Side-chain replacements in a minibinder against a mosquito surfactant protein D-like target

The target is a pulmonary surfactant-associated protein D-like protein from the Culex pipiens complex, possibly a single domain of it: MFAKAATLVLAATFVAATSNPSTLECQPKRYIVFNYAEVPFFAAWRLCESYGFQLATVRNPSEDAQLQRTLKNTDPTLLGPWWIAGTDLGNEGQFVWLPSGKAVEYQTGYRNFAPGQPDNRNGAEHCLEVGWATGTTHWTDKNCDEKKRFICEARGPLTC

The starting binder is a helical miniprotein of 69 residues: MTLDEKVLYLISLFDEEDKKFLKRAYEFFKQQTGGNIKKAVKIFKKQAKNFEYVVKDKKLLKKAIKALN

Predicted complex (target, then binder):
Amino acid sequence: MFAKAATLVLAATFVAATSNPSTLECQPKRYIVFNYAEVPFFAAWRLCESYGFQLATVRNPSEDAQLQRTLKNTDPTLLGPWWIAGTDLGNEGQFVWLPSGKAVEYQTGYRNFAPGQPDNRNGAEHCLEVGWATGTTHWTDKNCDEKKRFICEARGPLTC
Amino acid sequence: MTLDEKVLYLISLFDEEDKKFLKRAYEFFKQQTGGNIKKAVKIFKKQAKNFEYVVKDKKLLKKAIKALN
Repeated sequence: MFAKAATLVLAATFVAATSNPSTLECQPKRYIVFNYAEVPFFAAWRLCESYGFQLATVRNPSEDAQLQRTLKNTDPTLLGPWWIAGTDLGNEGQFVWLPSGKAVEYQTGYRNFAPGQPDNRNGAEHCLEVGWATGTTHWTDKNCDEKKRFICEARGPLTC
Repeated sequence: MTLDEKVLYLISLFDEEDKKFLKRAYEFFKQQTGGNIKKAVKIFKKQAKNFEYVVKDKKLLKKAIKALN
């Protein structure tokens, strides 16, 4: 109780210091935005891994909120697009996150596609990007060969 | 030698970093195609131009892809 009470006291005294997400939320990952390199999707995957990261996944609304904060803090005038780790290449219509291959809605039901997306235009759009136009980070599918900026994720601290 | 074994052999010729990446990409394509090796290799070959952005030995990559034709 006292160790939990110390955590609860911080939460209870929270009325004075309510904006510290690292102490209120377990943040299992951090997003790193790469604005100066434009590469195809699988090259972005490799580059993230070469830095010790992974290409970004967005598995729930909390992670999306983190992504939006990171984009605002990095350069609020850049509106996208950026590669993220979603693809249906090899299994059309079934979007998964790299590297696990789990469906993007796995366990949570969370899908953040823009209205009318994914549309798989001309049967050639198999990789996911996010944009920031209108202040949202909706997903769209695009041709995996397009050169784009990209977002990596780093593992955060272990869960609380 | 099976097609799958041929691809894995060609990947094995790369340095350790590129081999690890190329193997993970190929294994992912096999997973995505439900184990359909012909489809996985078709995807791997189509993505080869994009792997040129990230592999050190681009000449070896081009030779490997040509050997799969």

The site on the target centres on a helix carrying F42, A43, W45, R46, L47, E49 and S50. Around it, loops supply P40, a largely nonpolar patch of T87, L89, G90, V96 and L98, and the charged residues D145 and K147. The binder approaches with its second and third helices. All structures and binding effects here are computational estimates that experiments would have to confirm.

Each candidate makes one replacement in the parent sequence, meaning the best design so far, and is compared with that parent. Replacements always refer to binder residues.

The first candidate, I43W, is predicted to destabilize the complex. In the binder's third helix, I43 rests against target L89. Tryptophan keeps that contact and reaches target G90 and H126, but elsewhere the salt bridge from binder K49 to target D145 disappears. The bulky ring may shift the helix against the loops, costing more than its added surface returns. Isoleucine stays.

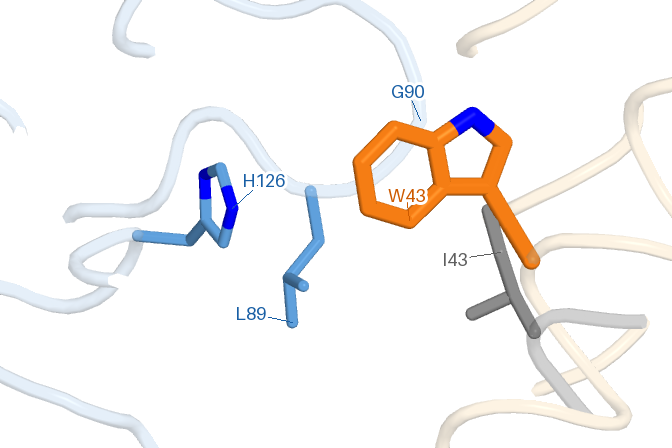
I43W beside target L89, G90 and H126, with the old side chain in gray, the new one in orange and target residues in blue. The close-ups each come from a single predicted structure, whose polar contacts are dashed; the text counts only contacts that most of the models share.

D18N is predicted to stabilize the complex. In the second helix, binder D18 forms a salt bridge with target R46, and asparagine, similar in size but neutral, makes a hydrogen bond there instead. Binder F21 gains packing against target F42 and E49, and binder L22 against F42. Meanwhile binder F28 leaves target F42, binder Q32 loses its hydrogen bond to the target L89 backbone, and the salt bridge from binder K49 to target D145 goes.

Giving up a charge pair can be affordable, since charged groups pay heavily for shedding water, and binder E17 is also there to pair with target R46. The benefit may come from the way the helix resettles. N18 enters the parent sequence.

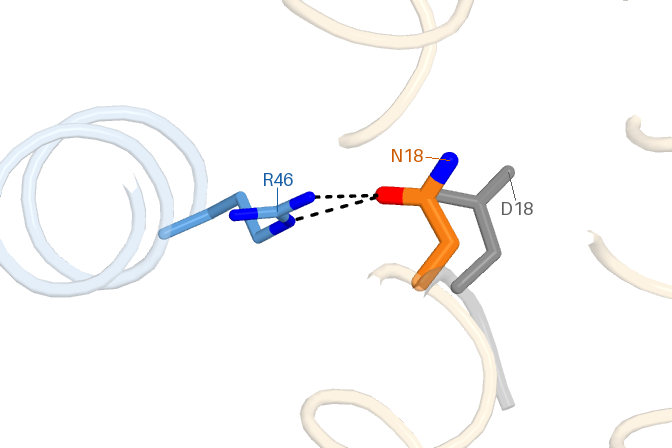
D18N next to target R46.

With N50Q, the prediction is a destabilized complex. Binder N50, in the third helix, lies against target P40 and hydrogen bonds to D145. Glutamine still touches P40 and adds F42, but the hydrogen bond is gone. Its extra methylene probably carries the amide out of position, so the same functional group on a longer stem is a poor substitute. The parent keeps N50.

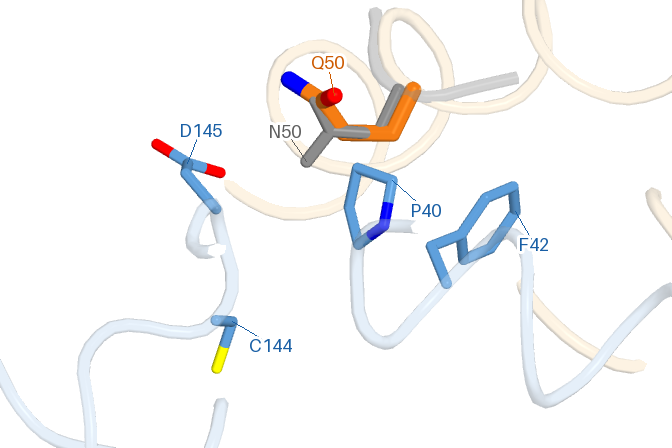
N50Q among target P40, F42, C144 and D145.

Replacing phenylalanine with leucine in F51L is predicted to stabilize the complex. Both side chains pack from the third helix against target F42 and R46. Elsewhere, binder E17 gains packing against R46, while binder L22 loosens from F42. The contacts alone say little about the gain, though a smaller, more flexible hydrophobic group may fit more comfortably here than a rigid ring. The parent sequence now carries N18 and L51.

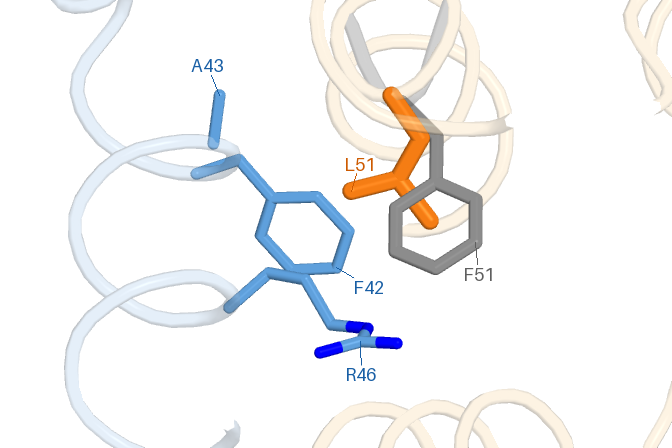
F51L with target F42, A43 and R46.

Q31M leaves the predicted stability about the same. Binder Q31, in the second helix, only grazes target S100 and G101, and methionine does likewise. A hydrogen bond appears between binder Y53 and target K147, without evident benefit. A hydrophobic side chain presumably has too little to bury itself against at this edge, and the replacement is not kept.

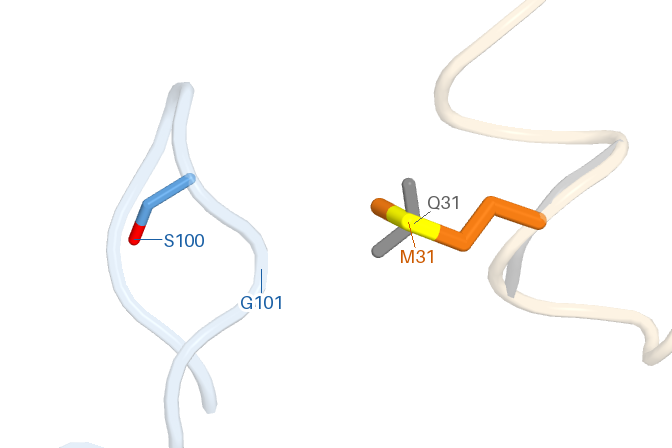
Q31M near target S100 and G101.

The candidate A25E is predicted to destabilize the complex severely. Binder A25 points from the second helix at the aromatic rings of target F42 and W45. Glutamate touches the same rings, but the surrounding packing suffers: binder F21 and L51 both lose target F42, and binder F28 loses W45. Hydrogen bonds gained from binder Q32 to the target L89 backbone and from binder Y53 to target K147 do not compensate. The likely trouble is that a larger side chain props the surfaces apart, with a charge in nonpolar surroundings perhaps adding to the cost. Alanine remains.

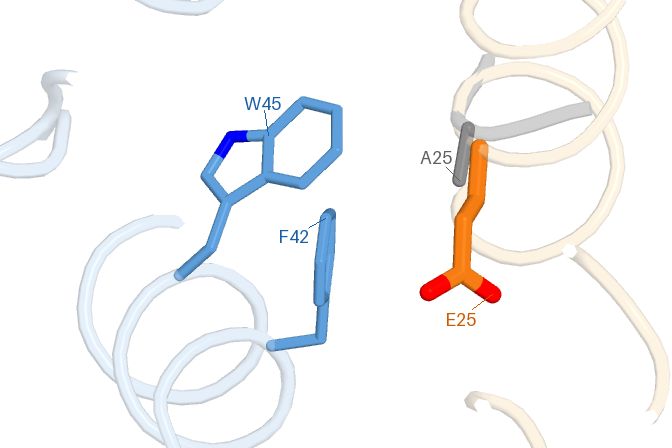
A25E facing target F42 and W45.

For E17L, no appreciable change in stability is predicted. Binder E17, in the second helix, lies along target R46 and S50 and forms a salt bridge with the arginine. Leucine preserves the packing without the charge pair. Either the salt bridge is worth little, or hydrophobic contact with the arginine's aliphatic stem makes up for it. The parent retains E17.

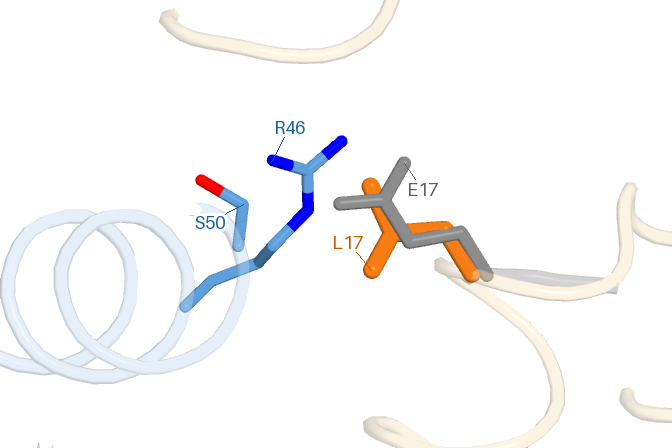
E17L alongside target R46 and S50.

Y53E is likewise predicted to neither stabilize nor destabilize the complex. The binder's tyrosine, in the third helix, leans on target P40 and K147. Glutamate exchanges that packing for a salt bridge with K147, and binder L51 picks up a contact with target A43. These two ways of engaging the lysine appear roughly equivalent, and Y53 stays.

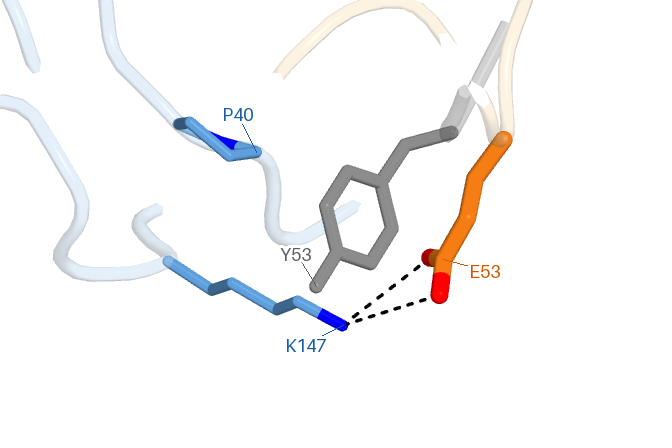
Y53E by target P40 and K147.

A large destabilization is predicted for A25Y. Like alanine, tyrosine contacts target F42 and W45, and an aromatic partner might seem ideal for them. Yet binder F21 again loses target F42, binder F28 again loses W45, and binder L51 comes away from target R46. The hydrogen bond from binder Y53 to target K147 returns but cannot offset this. Because tyrosine is uncharged, the result points to bulk as the problem it shares with glutamate. The replacement is discarded.

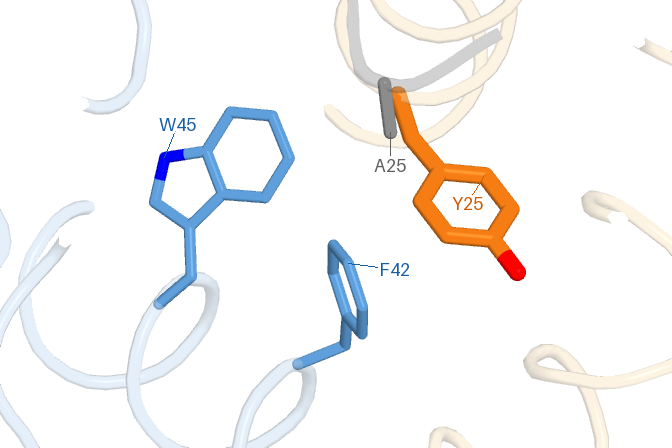
A25Y against target F42 and W45.

Q47H has essentially no effect on predicted stability. From the third helix, binder Q47 packs against target F42 and L89. Histidine holds both and adds C144, and binder Y53 once more hydrogen bonds to target K147. The position seems to accept either medium-sized polar residue, and a longer list of contacts need not mean a better design. The parent is unchanged.

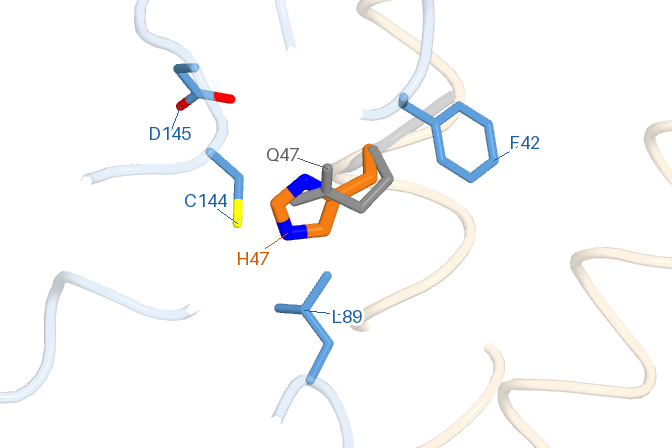
Q47H surrounded by target F42, L89, C144 and D145.

With K39V, the complex is predicted to be about as stable as before. Binder K39, in the third helix, just brushes target G90, and the shorter valine makes no lasting contact with the target. There was probably little to lose. Lysine is retained.

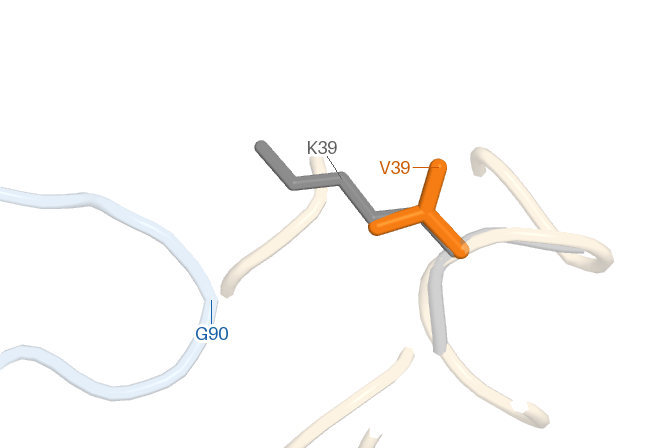
K39V in the vicinity of target G90.

The replacement R24M also comes out neutral for predicted stability. Binder R24, in the second helix, forms a salt bridge with target E49, whereas methionine packs against E49 and W45. As at position 17, a nonpolar side chain can apparently stand in for a charge pair at the rim without improving on it. R24 stays in the parent.

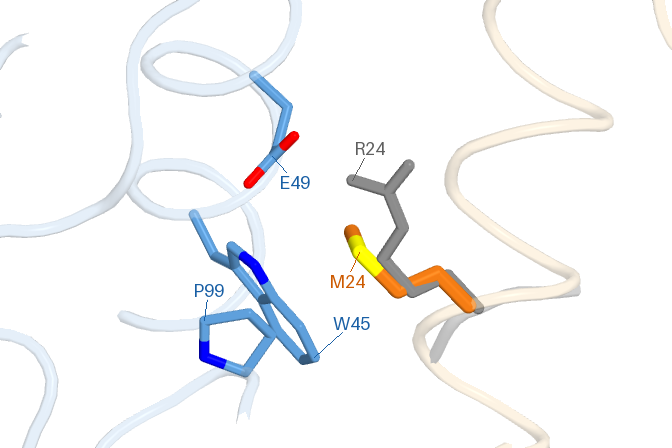
R24M with target W45, E49 and P99.

K63E makes no real difference to the predicted stability of the complex. This position lies in the binder's fourth helix, where neither lysine nor glutamate keeps any contact with the target. Reversing a charge away from the interface appears to be tolerated, and the change is not carried forward.

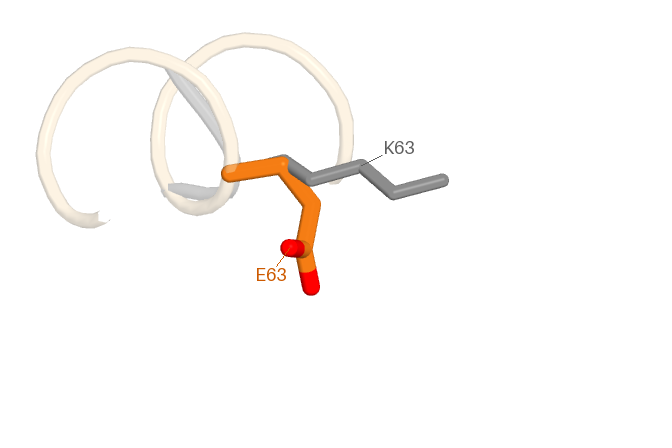
K63E, with no target residue close enough to be drawn.

V54P is predicted to destabilize the complex. Binder V54, in the third helix, sits against target A43 and L47. Proline keeps these and adds R46, but its neighbour, binder Y53, loses its packing on target P40 and K147. Proline has no backbone amide hydrogen to donate and restricts the chain's geometry, so it probably distorts this part of the helix. Valine is kept.

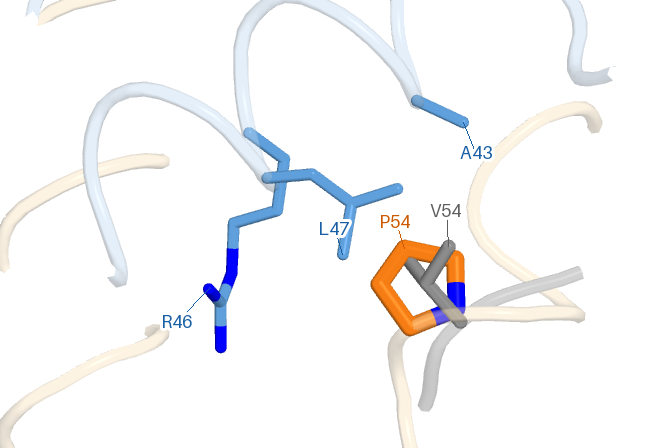
V54P opposite target A43, R46 and L47.

For Q32R, predicted stability stays roughly level. In the parent's second helix, Q32 simply rests on target G90. Arginine keeps that contact, reaches V96, and hydrogen bonds to the target backbone at L89, N91 and Q94. The network looks attractive, but immobilizing a long side chain and stripping water from its charge may use up the gain. Glutamine remains.

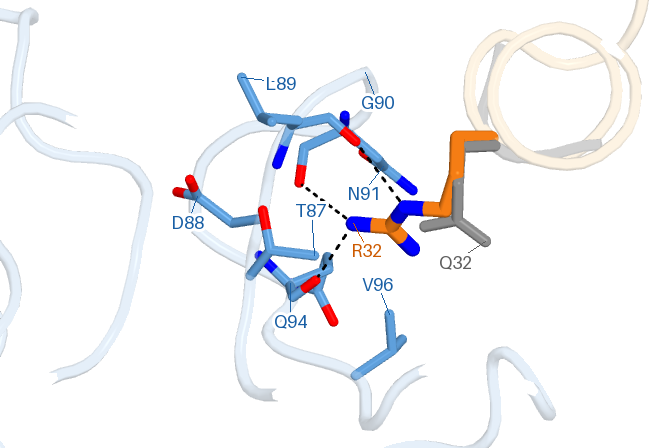
Q32R at the target loop bearing L89, G90, N91, Q94 and V96.

L22Q leaves the complex with much the same predicted stability. Binder L22, in the second helix, has only a glancing contact with target F42 in this parent, and glutamine has no persistent contact at all. The leucine seems to contribute little to the interface, and the parent stays as it is.

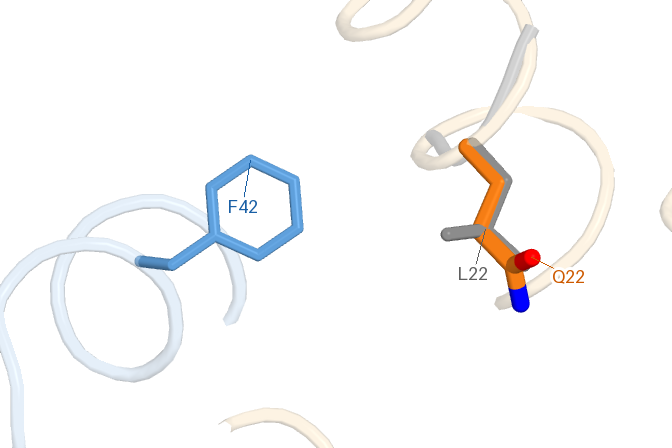
L22Q near target F42.

A25V is predicted to destabilize the complex strongly. Valine contacts target F42 and W45 as alanine does, yet the losses match those with tyrosine: binder F21 from target F42, binder F28 from W45, and binder L51 from R46. Valine is nonpolar and only modestly larger, although its branching also suits a helix less well. Together, glutamate, tyrosine and valine suggest that this spot has room for little more than a methyl group. Alanine is kept.

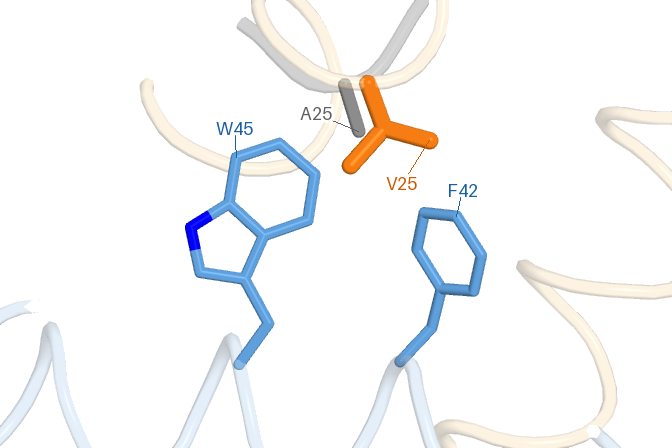
A25V next to target F42 and W45.

The best design overall combines D18N and F51L, and it is predicted to form a far more stable complex than the starting binder, with a confidently modelled interface: MTLDEKVLYLISLFDEENKKFLKRAYEFFKQQTGGNIKKAVKIFKKQAKNLEYVVKDKKLLKKAIKALN

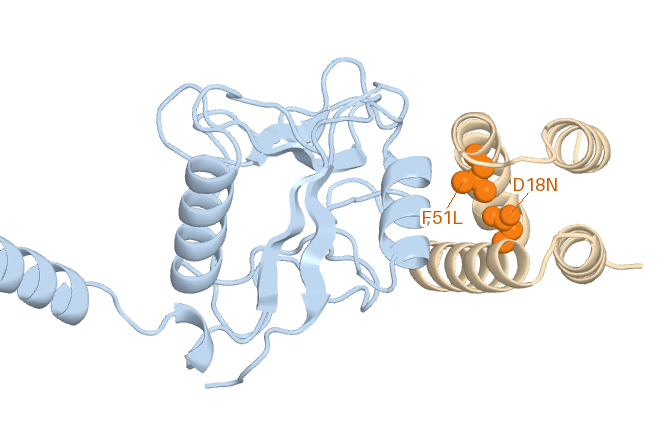
The whole final complex, with the target in pale blue, the binder in pale orange and the side chains that differ from the start as orange spheres.

For this target, the predictions favor a close nonpolar fit around F42 and W45. Binder position 25 should stay small, as alanine, apparently so that the phenylalanines at 21, 28 and 29 can reach the target's aromatic rings and the neighbouring loop residues L89, V96 and L98. Those phenylalanines were never replaced, so their role is inferred from their contacts. On the third helix, the favored binder residues are leucine over phenylalanine at 51, isoleucine over tryptophan at 43, and valine over proline at 54.

Among polar contacts, the predictions favor asparagine at binder position 18, facing target R46, and at binder position 50, within hydrogen-bonding reach of target D145. Binder positions 17, 24, 32, 47 and 53 each accept an alternative chemistry, and 22, 31, 39 and 63 seem to matter little. The things to avoid are added bulk at 25 above all, a large ring at 43, a longer amide at 50 and proline at 54.